Researcher: The target is PpaX protein from Lactobacillaceae: MKSFIFDVDGTLLSTESMYMKSLQQTLEENGIHKAYEELYAIFGLPSLDALIKFGIENPEEMQRQWQDHYHDFWDEVQLFAGVTDMLADLKATGVQLGIVTSNTPEEFADHADAFGINGYFDDFVFAGQTPKMKPAADPILKSMADLKATPETSIYIGDSVHDMHAAHNAGIKFGMAAWGVRDRDVFNDEAEFIFETPADILKLVD

The starting nanobody, numbered sequentially along its chain, is: DVQLQASGGGSVQAGGSLRLSCVASQNLPDTVSMGWYRQVPGSQRERVALILVRFTIYAGSVEGRFTISRDNAKNSIYLQMNNLKPEDSAVYYCRADLYRDYWGQGTQVTVSS

Predicted complex (target, then binder):
Amino acid sequence: MKSFIFDVDGTLLSTESMYMKSLQQTLEENGIHKAYEELYAIFGLPSLDALIKFGIENPEEMQRQWQDHYHDFWDEVQLFAGVTDMLADLKATGVQLGIVTSNTPEEFADHADAFGINGYFDDFVFAGQTPKMKPAADPILKSMADLKATPETSIYIGDSVHDMHAAHNAGIKFGMAAWGVRDRDVFNDEAEFIFETPADILKLVD
Amino acid sequence: DVQLQASGGGSVQAGGSLRLSCVASQNLPDTVSMGWYRQVPGSQRERVALILVRFTIYAGSVEGRFTISRDNAKNSIYLQMNNLKPEDSAVYYCRADLYRDYWGQGTQVTVSS
Repeated sequence: MKSFIFDVDGTLLSTESMYMKSLQQTLEENGIHKAYEELYAIFGLPSLDALIKFGIENPEEMQRQWQDHYHDFWDEVQLFAGVTDMLADLKATGVQLGIVTSNTPEEFADHADAFGINGYFDDFVFAGQTPKMKPAADPILKSMADLKATPETSIYIGDSVHDMHAAHNAGIKFGMAAWGVRDRDVFNDEAEFIFETPADILKLVD
Repeated sequence: DVQLQASGGGSVQAGGSLRLSCVASQNLPDTVSMGWYRQVPGSQRERVALILVRFTIYAGSVEGRFTISRDNAKNSIYLQMNNLKPEDSAVYYCRADLYRDYWGQGTQVTVSS
């Protein structure tokens, strides 16, 4: 592999708790009661699309309220163990590193900025930069175009079925970040690679 | 290591303008996040503005009044601060995210009523 493209939430950063608790609080403030496990089903979707999926009437206003509560739960955000070393080791080999995330630039800056990982990446694709979002191919195709990457030597690494479908719809391989996955069975054995730790990704460097 | 040198602070009356500068000791590519943060005594440092690739992000309290910009030929970022308010008074720090955080020494901005 020559190009390694990463999701952020649930792959590089452990962000589930921050997103789900802030969402639950926002919904409760608006008279909507959802169990945490019910909210988990939208983890990894862009925040606006998640709200539309729940049938929220004014999703842009609710999105702002939700984003305002992220700060209340930032102590819940952690870098996954081994991620920094993996990124540094990949960078040292001269491979291309990209991000494709469902975060807006503002969301990414708010919770990813504190971990010192941005300098490893050659490209960023955020929510809203393409006509269609994951699981559509659009964001991954944009990332490959920006990196001048070829499908045969490119891999997308993520923690959700939406990530895997986006990769396959773009004609590239998918690597499961198993350290961030609750239930591997939902992937139906369709992931080309399963990484038990971030260091396992280095096995794909030529 | 990257060294960051912040300058351009000073005292102005409310409604005035200042331009802050931050010079890096080396060229930093656009994929390196750079920004301005401010701190008043007894409070946490807060993000004022950030530039990442072509995206600029502002705190709500400064949006429409402050503009961050980047000049790679000079290894610099700037913060143009217009229509300044007394609540903008703080020490302003520049930051670069290159494998770890690098911070400038800070420059004092004081806005009088």

Modeller: All the structures and binding effects discussed here are computed, and none are measured.

Researcher: The first trial is S33Y, in the binder's CDR1. How does it fare?

Modeller: It is predicted to be very damaging, so the starting design remains the running best. Ser33 only grazes the target's Asn118, and with tyrosine there the binder cannot be placed reliably. The much larger side chain may not fit these surroundings, though the contacts don't establish that.

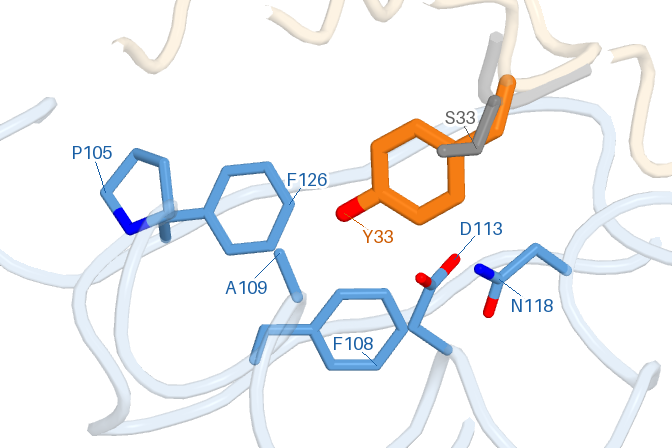
S33Y near the target's Pro105, Phe108, Ala109, Asp113 and Asn118, with the old side chain gray, the new one orange and target residues blue. The close-ups each come from a single predicted structure, whose polar contacts are dashed; a bond that most other predictions lack is treated as absent in the text.

Researcher: What about T31D in CDR1, with L98I and Y99I in CDR3?

Modeller: The calculation strongly disfavors the set, and it is dropped. The binder's Thr31 hydrogen-bonds to the backbone of target Phe121 and rests against Asp122 and Phe124. Its Leu98 skims target Gly119, and its Tyr99 covers Gly119 and Tyr120. The variant has no dependable binding mode. An aspartate beside the target's Asp122 could be repelled, but no single substitution can be blamed.

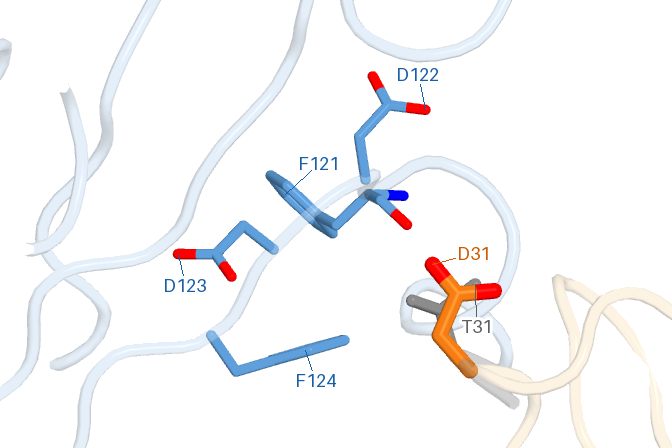
T31D laid onto the earlier design's pose, beside target Phe121, Asp122, Asp123 and Phe124.

Researcher: And F55L, in CDR2?

Modeller: That is predicted to be highly damaging and is not kept. The binder's Phe55 lies against target Pro105, Phe126 and Gln129, whereas leucine leaves the complex uncertain. Both are hydrophobic, so the ring's broad, flat face probably matters against proline and another aromatic ring.

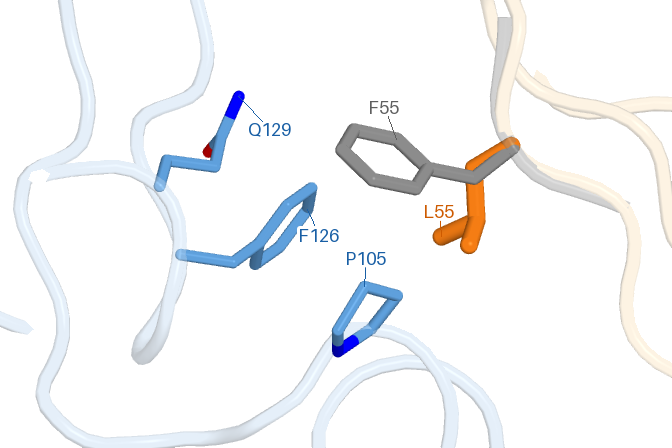
F55L laid onto the earlier design's pose, with target Pro105, Phe126 and Gln129.

Researcher: What does V53M do in the same loop?

Modeller: It is favored by the calculation and becomes the running best. Valine brushes the target's Phe124, and methionine brushes both Phe124 and Asp123. A longer, flexible side chain may reach this strand more easily, although the contacts stay light.

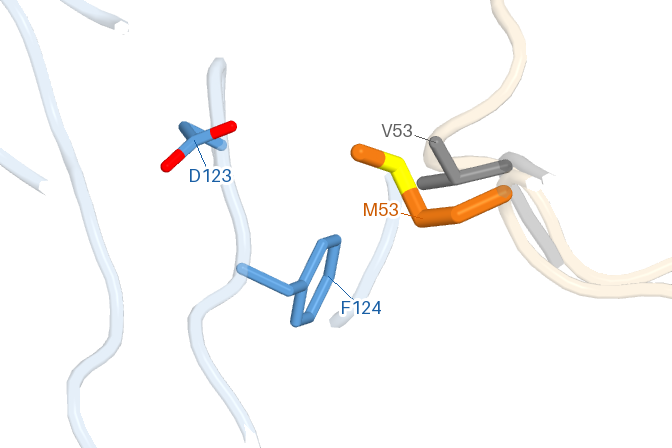
V53M beside target Asp123 and Phe124.

Researcher: Next comes S33Y again, now with L52I in CDR2 and D97R in CDR3.

Modeller: This combination is predicted to be advantageous, and all three substitutions join Met53 in the running best. Where Ser33 grazed target Asp113 and Asn118, Tyr33 hydrogen-bonds to the backbone of Pro105 and Ala109 and nestles against Phe108, Ala109, Asp113 and Asn118. The binder's Ile52 keeps leucine's contact with target Phe126 but gives up Phe108.

The binder's Asp97 made only glancing contacts along target Ala112 to Gly119. Arg97 hydrogen-bonds to the backbone of Asp113 and Ala114 and lies against them and Gly116. A positive side chain plausibly suits this acidic helix end and its carbonyls. Elsewhere, binder Arg47 gains a salt bridge to target Glu106, binder Thr31 meets Asp123, and binder Ile57 meets Pro105.

Tyrosine was disfavored alone, so it seems to depend on its neighbours. Ile52 may make room for it near the target's Phe108, but the credit cannot be divided.

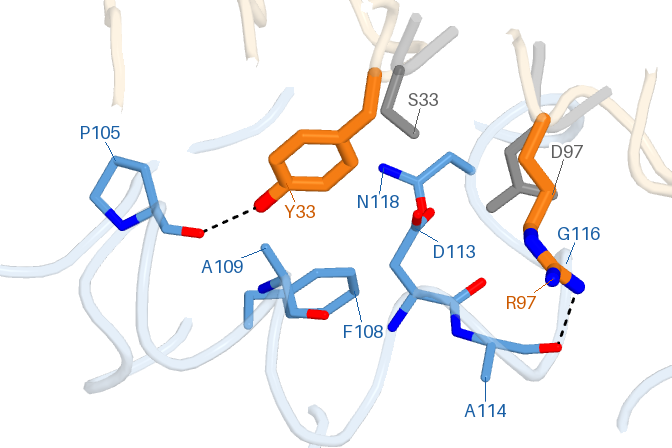
D97R and S33Y with target Pro105, Phe108, Ala109, Asp113, Ala114, Gly116 and Asn118.

Researcher: From there, what happens with Y33V?

Modeller: The calculation disfavors it by a wide margin, so Tyr33 stays. Valine retains only the contact with target Asp113, having neither the reach nor the hydroxyl for tyrosine's hydrogen bonds. The binder's Arg47 also loses its bridge to target Glu106, and its Arg97 loses the bond to Ala114.

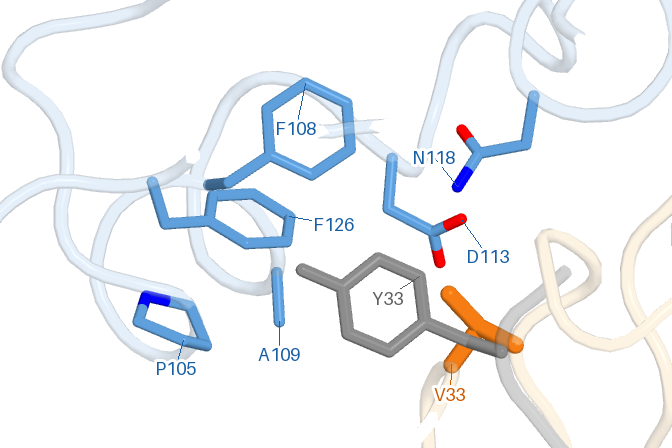
Y33V with target Pro105, Phe108, Ala109, Asp113 and Asn118.

Researcher: And Y33L?

Modeller: Leucine is predicted to be very damaging too, and is discarded. No convincing complex emerges. It is longer than valine but still cannot hydrogen-bond to the backbone of target Pro105 and Ala109, which suggests that hydrophobic bulk alone is not enough.

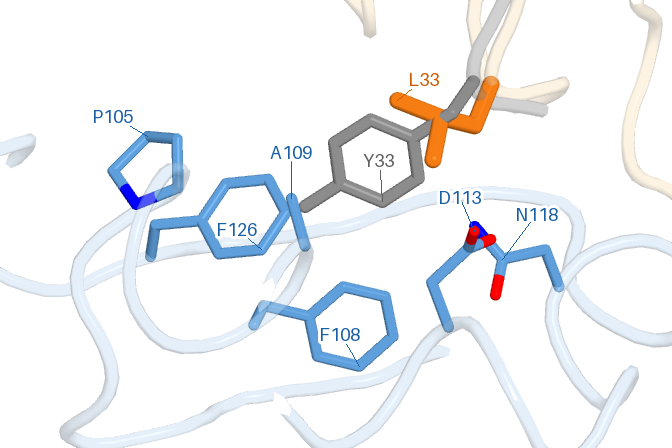
Y33L with target Pro105, Phe108, Ala109, Asp113 and Asn118.

Researcher: How about I52F, in CDR2?

Modeller: It is heavily disfavored by the calculation, and Ile52 remains. Isoleucine sits against the target's Phe126, while phenylalanine leaves the binder's placement in doubt. A ring may crowd a space that accommodates leucine or isoleucine, especially with the binder's Tyr33 nearby.

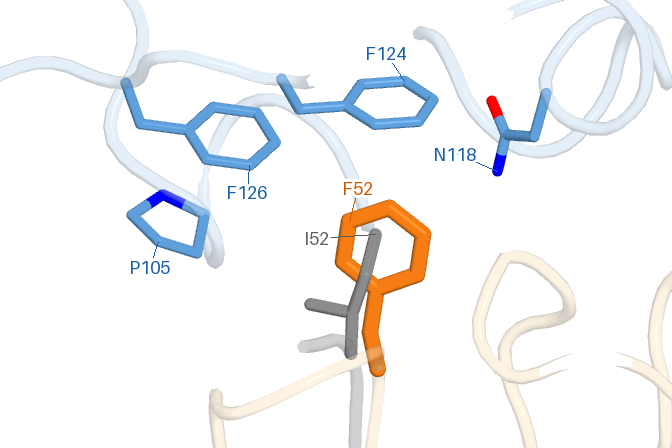
I52F among target Pro105, Asn118, Phe124 and Phe126.

Researcher: What of I57K, also in CDR2?

Modeller: The substitution is predicted to be severely damaging and is left behind. The binder's Ile57 leans on target Pro105 and Glu106, and the lysine variant finds no reliable fit. Although the glutamate offers an opposite charge, compact nonpolar contact appears to count for more here.

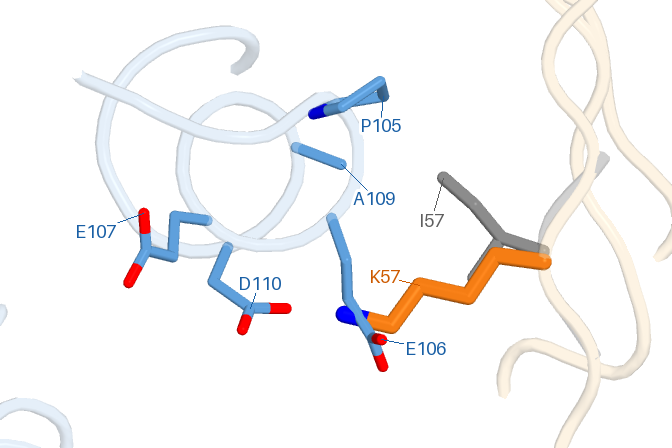
I57K laid onto the earlier design's pose, near target Pro105, Glu106, Glu107, Ala109 and Asp110.

Researcher: Then R97K, which keeps the charge in CDR3?

Modeller: The calculation strongly disfavors it, so Arg97 is retained. With lysine, the binding mode becomes uncertain. Arginine's flat guanidinium group can donate hydrogen bonds in several directions, and lysine's single amine probably cannot engage the backbone of target Asp113 and Ala114 in the same way.

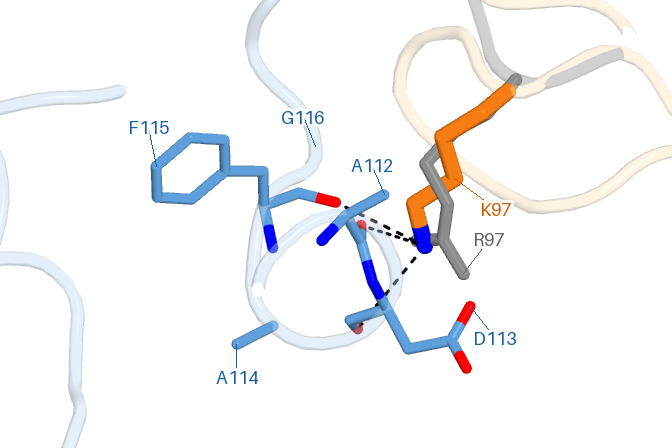
R97K beside target Ala112, Asp113, Ala114, Phe115 and Gly116.

Researcher: And R95F, in the same loop?

Modeller: It is predicted to be very damaging, leaving the running best unchanged. The binder's Arg95 forms a salt bridge with target Asp113, and the phenylalanine variant cannot be positioned with confidence. Losing that charge partner is a likely cause.

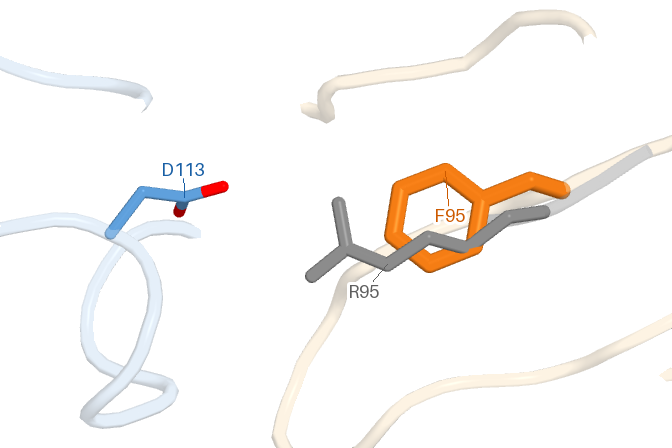
R95F beside target Asp113.

Researcher: What about Y33N, L98K and Y99Q together?

Modeller: They are sharply disfavored by the calculation, and none is carried forward. No trustworthy complex is predicted. The set replaces Tyr33, with its hold on the target helix, and Leu98, which skims target Gly116 and Gly119. It also removes the binder's Tyr99, which hydrogen-bonds to the backbone of target Gly119 and covers Gly119 and Tyr120. Losing both rings could be costly, but the individual effects are unresolved.

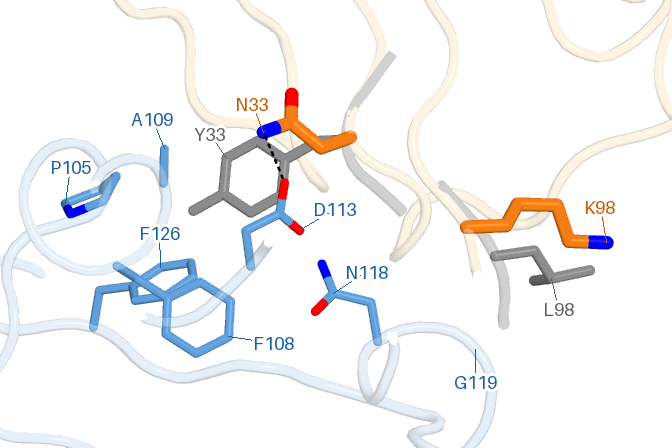
Y33N and L98K with target Pro105, Phe108, Ala109, Asp113, Asn118 and Gly119.

Researcher: How does L28F fare in CDR1?

Modeller: It is predicted to be advantageous, and Phe28 enters the running best. Neither leucine nor phenylalanine makes lasting contact with the target, so the contacts don't explain the gain. The ring might help support the loop's shape.

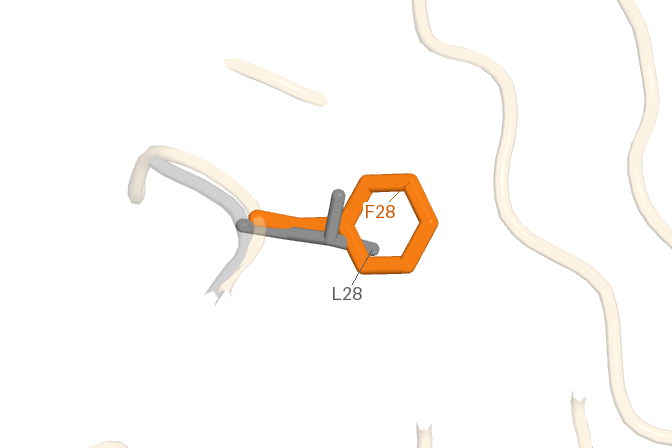
L28F, with no target residue close enough to be drawn.

Researcher: And L50V, in CDR2?

Modeller: The calculation disfavors it strongly, so Leu50 stays. Leucine just reaches the target's Ala109, whereas the shorter valine has no steady contact, and binder Arg47 loses its bridge to target Glu106. Leucine may matter partly by positioning its neighbours.

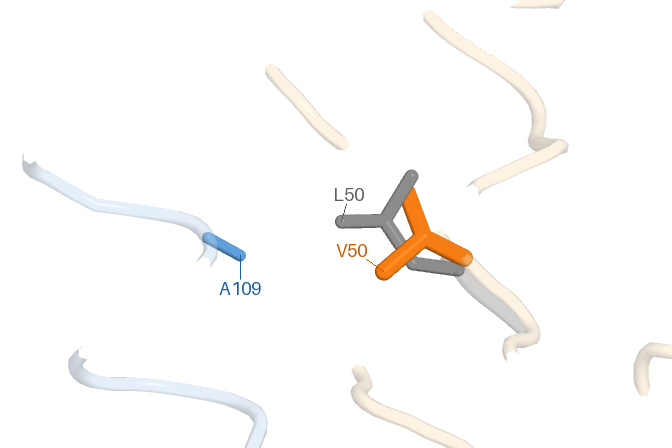
L50V near target Ala109.

Researcher: What does R95P do in CDR3?

Modeller: Proline is predicted to be highly damaging and is not adopted. The salt bridge to target Asp113 disappears, and proline makes no lasting target contact. Binder Thr31 gains a hydrogen bond to the backbone of target Asn118, but Tyr33 loses contact with that residue. Binder Arg97 also loses its bond to Asp113 and its contact with Ala114. As with phenylalanine, the missing charge probably hurts, and proline may distort the loop too.

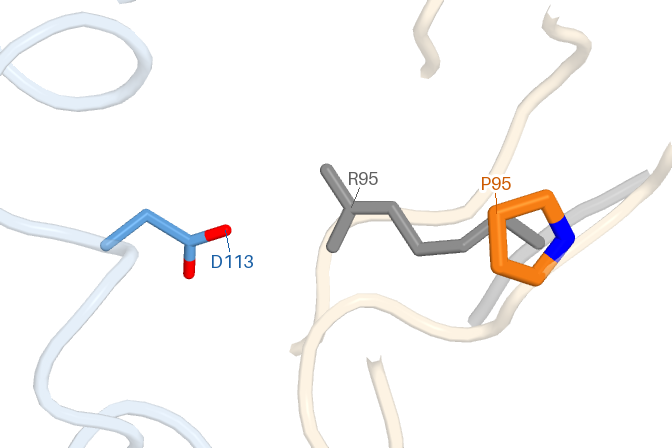
R95P near target Asp113.

Researcher: And L98T, further along CDR3?

Modeller: It is greatly disfavored by the calculation, and Leu98 is kept. Threonine brushes target Gly116 and Gly119 as leucine does, plus Asn118, but other contacts shift. Binder Tyr33 trades target Asp113 for Ala112, and Ile52 trades Phe126 for Phe124. The backbone of binder Arg97 gains a hydrogen bond to Asn118, while Arg47 loses its bridge to Glu106. Leucine may help hold the loop so that the rest of the interface stays aligned.

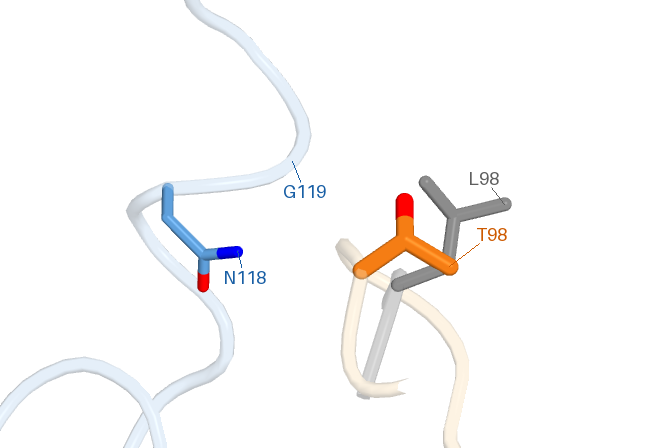
L98T beside target Asn118 and Gly119.

Researcher: Which design is best overall?

Modeller: The one carrying L28F, S33Y, L52I, V53M and D97R is predicted to be far better than the start, and its interface is modelled with confidence. Its sequence is: DVQLQASGGGSVQAGGSLRLSCVASQNFPDTVYMGWYRQVPGSQRERVALIIMRFTIYAGSVEGRFTISRDNAKNSIYLQMNNLKPEDSAVYYCRARLYRDYWGQGTQVTVSS

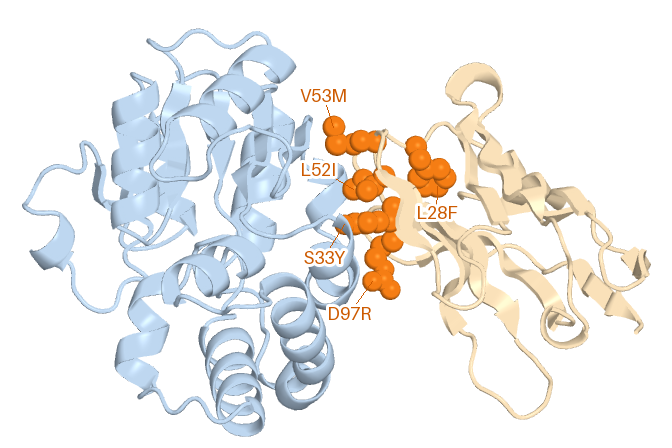
The whole final complex, with the target pale blue, the binder pale orange and side chains that differ from the start as orange spheres.

Researcher: What does this target want from a binder?

Modeller: The predictions favor binder arginines along the target's acidic helix: Arg47 for Glu106 and Asp110, Arg95 for Asp113, and Arg97 for the backbone at the helix end. They favor tyrosine at binder position 33, with its ring against Phe108 and its hydroxyl reaching the backbone, but only in the design that also has Ile52, Met53 and Arg97.

The target's Pro105, Phe124 and Phe126 suit nonpolar binder residues: aromatic Phe55, branched Ile52 and Ile57, and flexible Met53. The binder's Thr31 and Tyr99 engage the target stretch from Asn118 to Phe124, though neither is changed alone. Phe28, Leu50 and Leu98 are favored in the binder despite little or no target contact.

The predictions argue against replacing Arg95 with an uncharged residue, putting lysine at 57 or 97, placing a ring at 52, or shrinking the side chains at 33, 50, 55 or 98.